# Reshaping a minibinder against a Deinococcus CARDB domain

The starting design is a 67-residue minibinder whose first strand lies between two strands of its target, a CARDB domain-containing protein from Deinococcus. All structures and outcomes described here are computed predictions, and none has been tested by experiment.

Target sequence: MKRITLRTDDDTADLPPYAGELAENGTLLQTGLLKNTGDVPLTSIRLRVSNTATLPASLTVTVGGVLLEEAEREVLTGPLAPGESLPLLLEWTAGAELISGEDSGAIVGTVS

Starting binder sequence: GKKYRFYIALYFLKDDKEINLVYDEDGNPYIFYLDEDLNVVRERISKEEAEELKKRPNVEVFKIASQ

A model of the two together, with the target as the first chain:
Amino acid sequence: MKRITLRTDDDTADLPPYAGELAENGTLLQTGLLKNTGDVPLTSIRLRVSNTATLPASLTVTVGGVLLEEAEREVLTGPLAPGESLPLLLEWTAGAELISGEDSGAIVGTVS
Amino acid sequence: GKKYRFYIALYFLKDDKEINLVYDEDGNPYIFYLDEDLNVVRERISKEEAEELKKRPNVEVFKIASQ
């Protein structure tokens, strides 16, 4: 089975979907792990970030040192064995003209 | 000051689970899924609908921890 899961930094739990609040020009940082929770090595993990709202804030994501974009990017430089992980960093950034509201985003991708 | 809330939908294998069922800090249920263009959709649902969805094999359930 090929599977990846987001985990807490201490790898004790799945990283839940995040909800947070930002002030104007604020930034919120979150760290975690992207773990191979399957039972076979992965030779490719291609990821992108999808923002679903038009509000003046953004999600940026770095996996294994690779900054994700709207187009897919490969994040592996070599096979990722079962139980191995890459560092995950999420950063929510609000602009100077923040309008009160709600937004959402996603990390989307495929493994092989 | 002005406030802006984010909700993150976390999808890694689009074929593994079709729906993420998420309860916020106040226990309000939402669903997250991917549309035909692989964009995330977030929808508020009733608590009754959430209880029925939990029974399906293609639903992953999360709860946002109280801060």

Binder residues 3 to 11 form backbone hydrogen bonds with target Y18 to L22 on one side and target S100 to I107 on the other. Binder F6 rests on target W92, and binder F12 lies among target I4, L6, L47 and I107. Binder K3 and R5 form salt bridges with target E21, as binder R42 does with target E102.

Each step alters the current lead, meaning the best design so far, and is judged against it. All changes are in the binder, and target residues are identified as such.

## Step 1: Y4R, L10G and Y11F

The variant with Y4R, L10G and Y11F is predicted to bind better than the starting design. R4 replaces tyrosine's hydrogen bond to target D103 with a salt bridge, and also bonds to target T54 and I99. G10 gives up packing on target L6 and P17 but takes over the backbone bond to target I107, while F11 settles among target I4, L6, L47 and I107. Charge pairing and hydrophobic burial may both help, though their shares cannot be separated. All three changes carry forward.

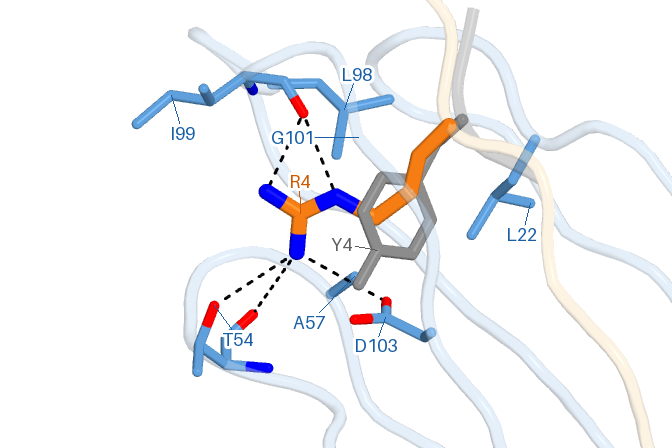
Y4R near target L22, T54, I99 and D103, with the old side chain gray, the new one orange and target residues blue. Here and below, any dashes link polar atoms that lie close in one sampled model; the text counts only contacts that most of the models share.

## Step 2: K14P

Should K14P be made, recognition of the target is expected to improve greatly. The loop loses lysine's salt bridge to target E72 and its backbone bond to target G109, and proline only grazes target K2 and V111. These contacts do not explain the gain. Proline may stiffen the loop in a favorable shape, and the first strand also adjusts, adding backbone bonds to target A19 and G101 while losing one to target Y18. This variant becomes the current lead.

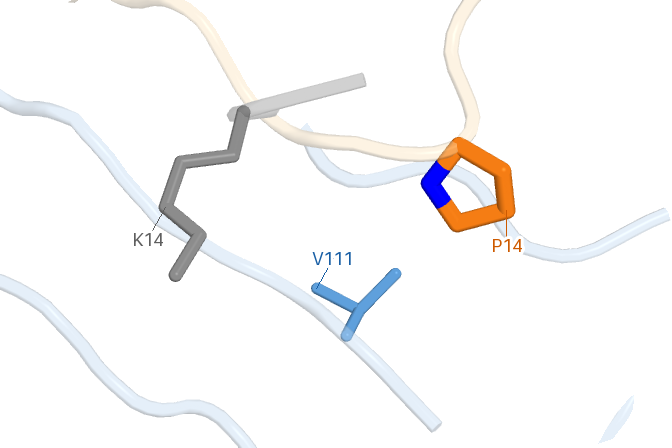
K14P near target V111, with the old binder laid onto the new pose.

## Step 3: A65Q

Following A65Q, the complex is predicted to be far less stable. Neither side chain holds a steady contact with the target, and R4 even gains a hydrogen bond to target T54, so the contacts leave the loss unexplained. A65 stays.

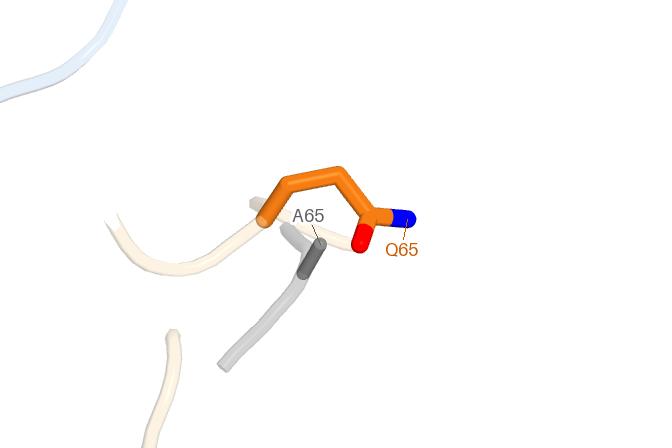
A65Q, with the old binder laid onto the new pose and no target residue close enough to draw.

## Step 4: K3Q, I8S and N39H

The K3Q, I8S and N39H mutant looks, in prediction, like a large step backward. It has no reliable pose, so only the former contacts can be read. K3 pairs with target E21, I8 packs against target L90, G105 and I107, and N39 merely brushes target S50. Losing a charge and a hydrophobic side chain could both matter. The current lead stands.

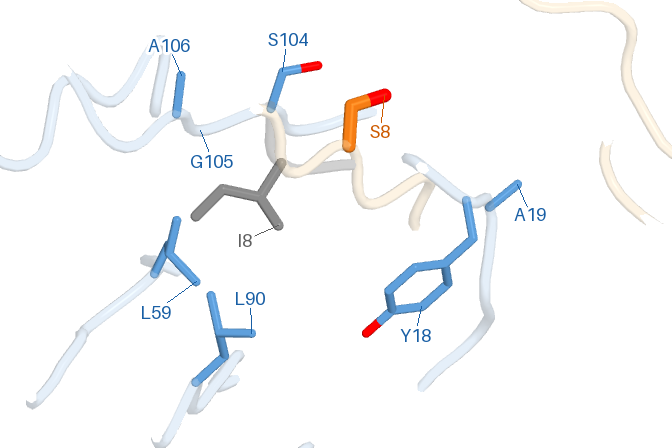
I8S near target Y18, L59, L90 and G105.

## Step 5: K3P, F6T, F32I and L38M

Consider K3P, F6T, F32I and L38M, which together greatly worsen predicted binding. The model cannot place this binder with confidence. Proline lacks the amide hydrogen used in strand pairing, and threonine offers less hydrophobic surface to target L22 and W92. The contacts of F32 with target P17 and of L38 with target R48 may also suffer. None of the changes is kept.

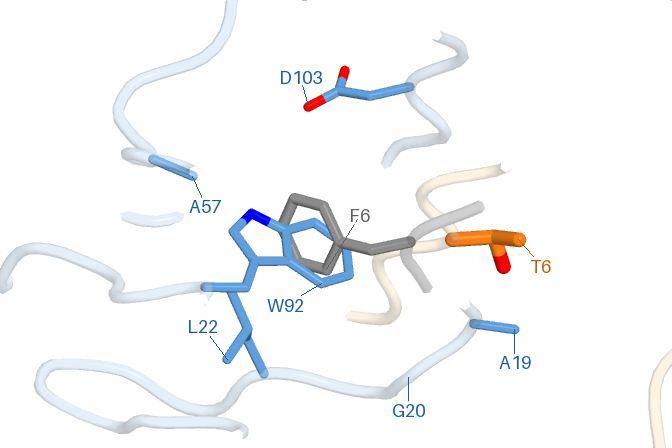
F6T near target L22, W92 and D103.

## Step 6: F11M, L38D and F62R

The computed verdict on F11M, L38D and F62R is a large loss. No dependable pose emerges. In the current lead, F11 lies against target A106, L38 bonds through its backbone to target R48, and F62 packs on target D14 and P17. Replacing both aromatic rings with flexible chains may loosen the fit, but no single change is isolated. The set is discarded.

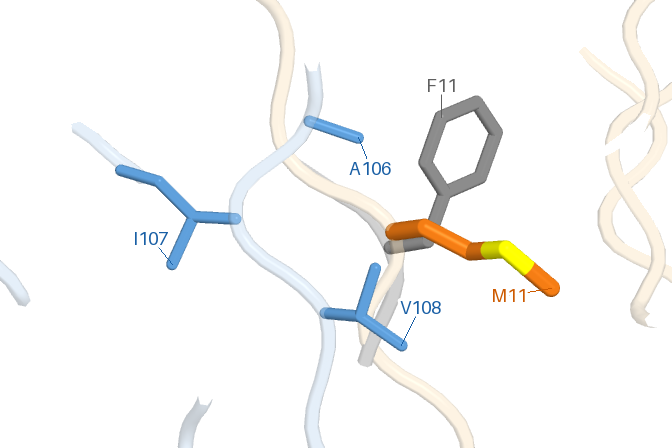
F11M near target A106, I107 and V108.

## Step 7: R4K, R5V, F6W and I8Y

Against this target, the R4K, R5V, F6W and I8Y variant is predicted to be a far worse binder than the current lead. K4 keeps the salt bridge to target D103, but V5 cannot keep the one to target E21. W6 loses contact with target L22, and Y8 leaves target L90 and I107 for L59 and A106. The strand remains paired, suggesting that the lost charge or the bulkier rings are at fault. The lead is unchanged.

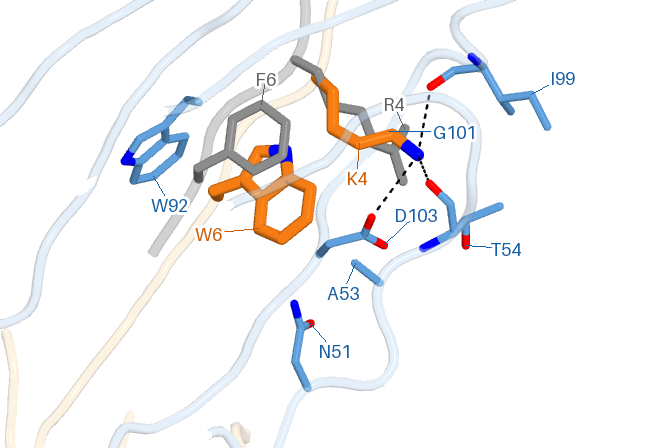
R4K and F6W near target A53, T54, W92 and D103.

## Step 8: K2E, R4S, F6L and F12V

With K2E, R4S, F6L and F12V, recognition is expected to deteriorate sharply. The pose becomes uncertain. Serine cannot reproduce arginine's salt bridge to target D103, and E2 brings negative charge toward target E24. L6 and V12 shrink the side chains that meet target W92 and the patch around target L47, respectively. Any of these could contribute, and all are dropped.

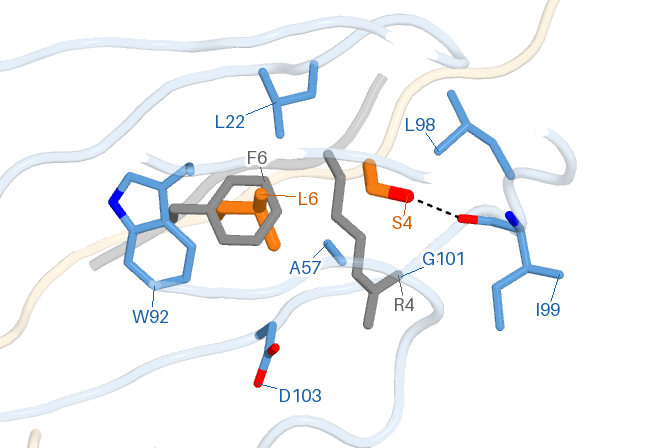
R4S and F6L near target L22, W92, L98 and D103.

## Step 9: F6V

After F6V, the modelled complex is about equally stable. Valine retains the backbone bonds to target A19 and G20 and the packing on target L22 and W92, while trading contact with target D103 for G20. A small, strand-favoring hydrophobic residue apparently suffices here. The current lead keeps F6.

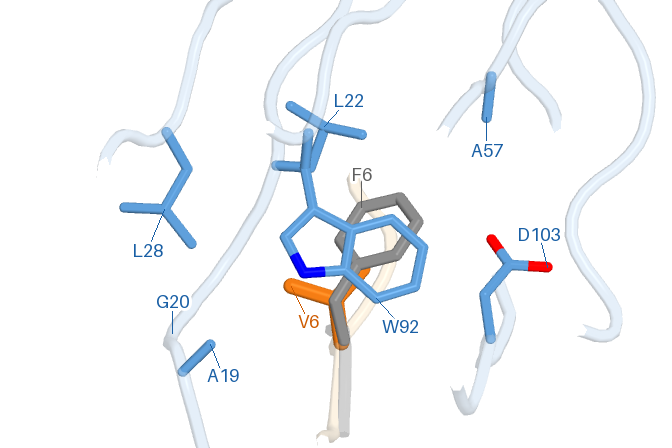
F6V near target G20, L22 and W92.

## Step 10: K3L, R5H and E60S

The K3L, R5H and E60S mutant looks like a major setback for predicted binding. Positions 3 and 5 both lose their salt bridges to target E21 and their backbone bonds to target G101. S60 removes a like charge near target D14, but any relief is evidently outweighed. The changes are not retained.

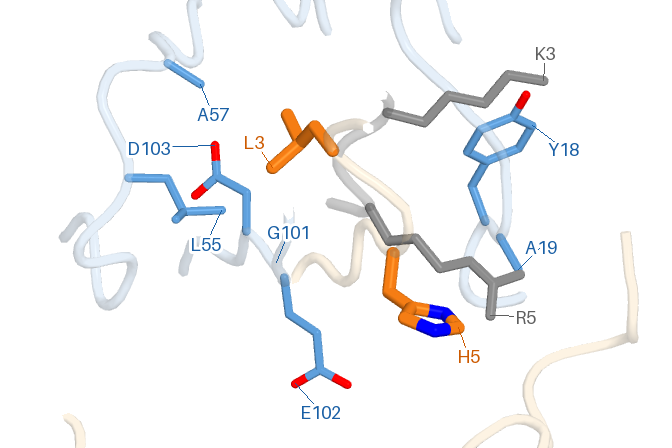
K3L and R5H near target G101, E102 and D103.

## Step 11: R4Y, Y7W and V40L

Taken together, R4Y, Y7W and V40L markedly weaken predicted binding. Y4 packs on target L55 and A57 but forfeits the salt bridge to target D103. W7 loses tyrosine's hydrogen bond to target E102, and L40 loses the backbone bond to target S50. Added hydrophobic bulk seems a poor exchange for these polar links, and the current lead remains.

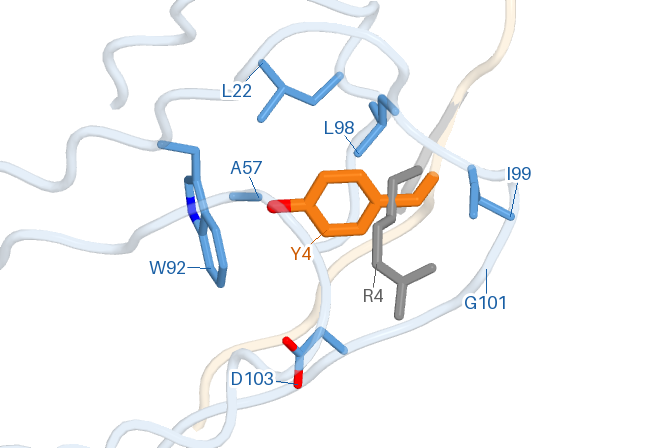
R4Y near target A57, L98 and D103.

## Step 12: K2I, F6V, L13D and L38D

For K2I, F6V, L13D and L38D, the predicted verdict is a gain. I2 packs on target I99 and S100, which lysine only skims, and V6 still meets target L22 and W92. D13 loses backbone bonds to target G109 and V111. D38 preserves the backbone bond to target R48, whose positive charge may suit it. Since F6V alone is neutral, the benefit probably involves the other changes. All four enter the current lead.

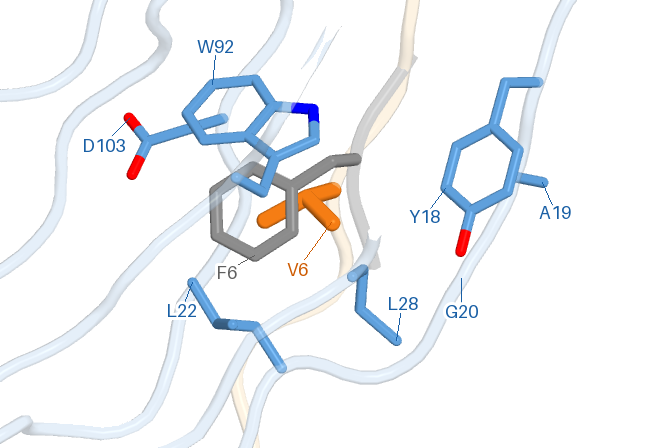
F6V near target G20, L22, L28 and W92.

## Step 13: I8Q

The I8Q variant is predicted to bind the target far worse than the current lead. Isoleucine here sits among target Y18, L59, L90 and W92, whereas with glutamine no trustworthy pose is found. A polar amide is probably costly to bury in so hydrophobic a pocket, consistent with the earlier loss involving serine. I8 stays.

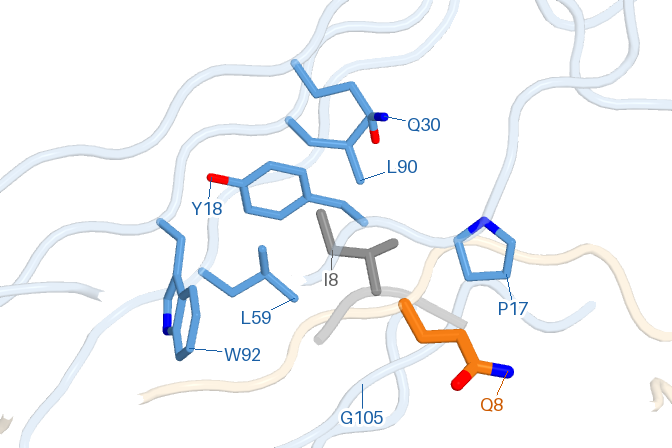
I8Q near target Y18, L59, L90 and W92.

## Step 14: I2K, N20L and A65Q

If I2K, N20L and A65Q are made, recognition is expected to improve. The restored K2 exchanges packing on target I99 and S100 for contact with target L98 and a backbone bond to target E24. L20 just reaches target P17. Q65, unlike alanine, packs on target P16 and Y18 and forms backbone bonds with target P17 and A19, while I64 also moves against the target. This engagement of the tail may explain the gain, although A65Q alone is harmful in step 3, so its effect appears to depend on context. All three changes carry forward.

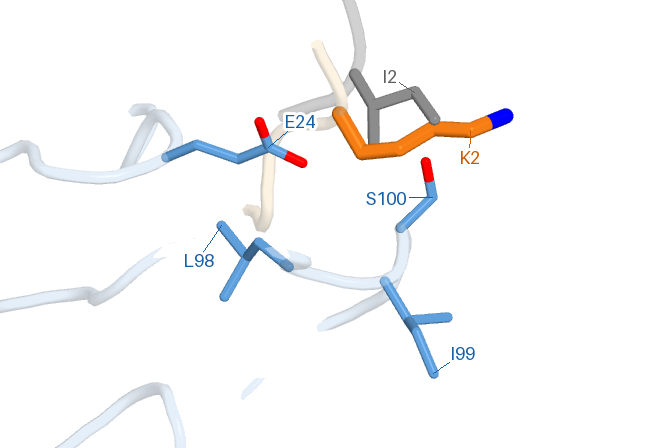
I2K near target E24, L98, I99 and S100.

## Step 15: R5A

Following R5A, the computed complex is much less stable. The salt bridge to target E21 disappears along with backbone bonds to target G101 and D103, and neighboring R4 loses hydrogen bonds too. Arginine thus seems to secure the strand as well as match a charge. R5 is retained.

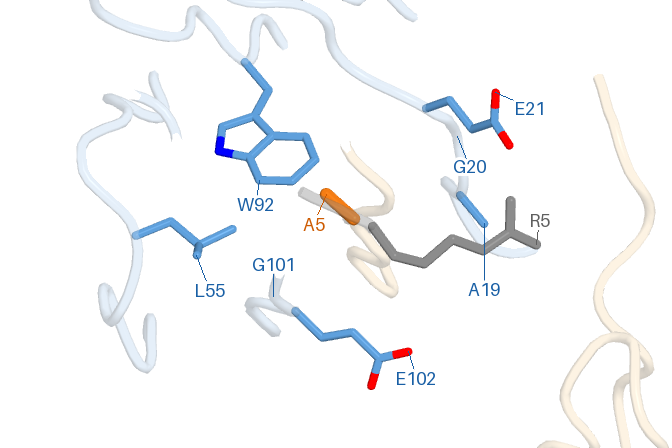
R5A near target G20, E21, G101 and E102.

## Step 16: R4A, A9L and I64L

In the predictions, the R4A, A9L and I64L mutant looks like a substantial retreat. A4 keeps its backbone bond to target L22 but loses the salt bridge to target D103 and the hydrogen bonds to target I99, S100 and E102. L64 lets go of target P17 and Y18. The packing that L9 adds along target S104 to A106 apparently cannot compensate, and the variant is set aside.

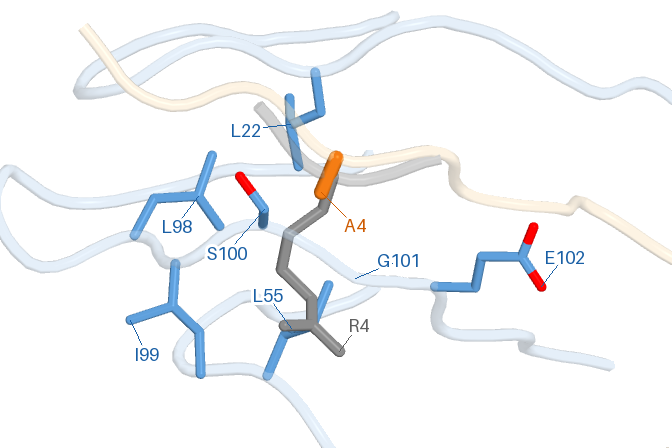
R4A near target L22, L98, I99 and E102.

## Step 17: L34Q, R42E and E60Y

Consider next L34Q, R42E and E60Y, which severely worsen predicted binding. No convincing pose remains. Q34 puts a polar group where leucine meets target V108, E42 would repel arginine's partner, target E102, and Y60 cannot form the salt bridge to target R3. Each is a plausible cause, and none is adopted.

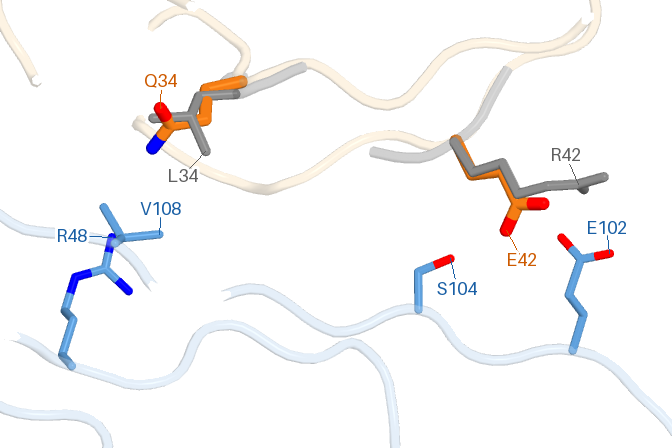
R42E and L34Q near target E102 and V108, with the variant laid onto the earlier design's pose.

## Step 18: V6F, F11L, D38G and R42K

The modelled verdict on V6F, F11L, D38G and R42K is a heavy loss. F6 still packs on target L22 and W92, G38 still bonds to target R48, and K42 still pairs with target E102. The clearest difference is that L11 leaves the patch around target L47 to lie on target A106. That may contribute, although F11 adopts the same arrangement in an earlier lead, so the contacts give only a partial account. The current lead is kept.

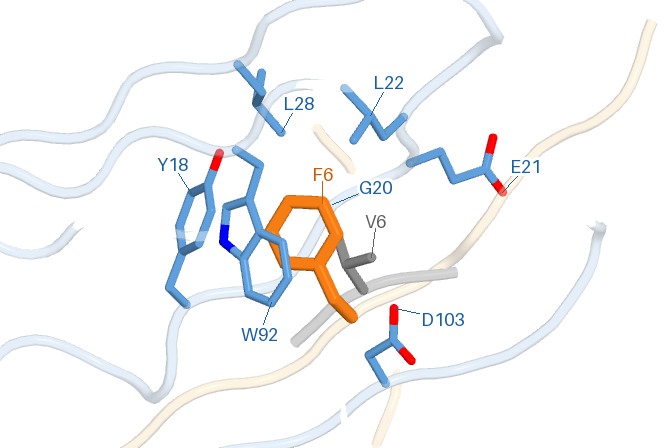
V6F near target L22, W92 and D103.

## What this target wants from a binder

The best design comes from step 14 and is predicted to bind far better than the start, with a confidently modelled interface. It carries Y4R, F6V, L10G, Y11F, L13D, K14P, N20L, L38D and A65Q.

Final binder sequence: GKKRRVYIAGFFDPDDKEILLVYDEDGNPYIFYLDEDDNVVRERISKEEAEELKKRPNVEVFKIQSQ

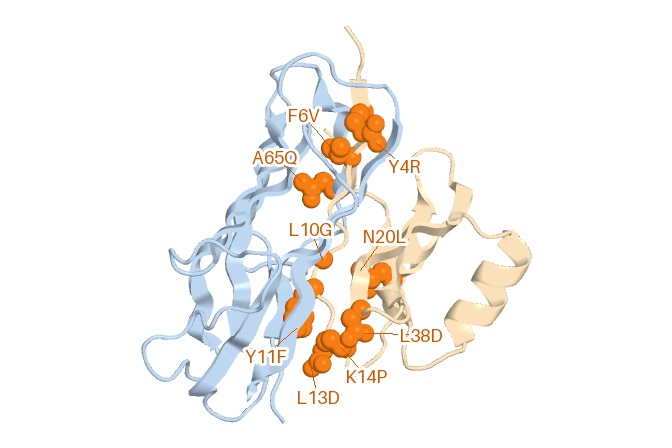
The final complex, with the target pale blue, the binder pale orange and side chains that differ from the start as orange spheres.

The predictions favor a binder strand paired on both edges, with target Y18 to L22 and target G101 to I107. Near its beginning they favor arginine at positions 4 and 5, facing target D103 and E21. Position 6 accepts valine or phenylalanine against target L22 and W92, while position 8 prefers isoleucine in the adjoining hydrophobic pocket. Beyond the strand, the favored loop has G10, P14 and phenylalanines at 11 and 12, either of which can cover the patch around target L47. Further support appears to come from L34 on target V108, R42 and E60 opposite complementary charges, and a tail lying along target P16 to A19.

The clearest predicted liabilities, each shown by a single change, are polar glutamine at position 8 and alanine at position 5. Combined changes also caution against replacing R4, crowding the strand with larger rings, shrinking the loop phenylalanines or placing an acid opposite target E102.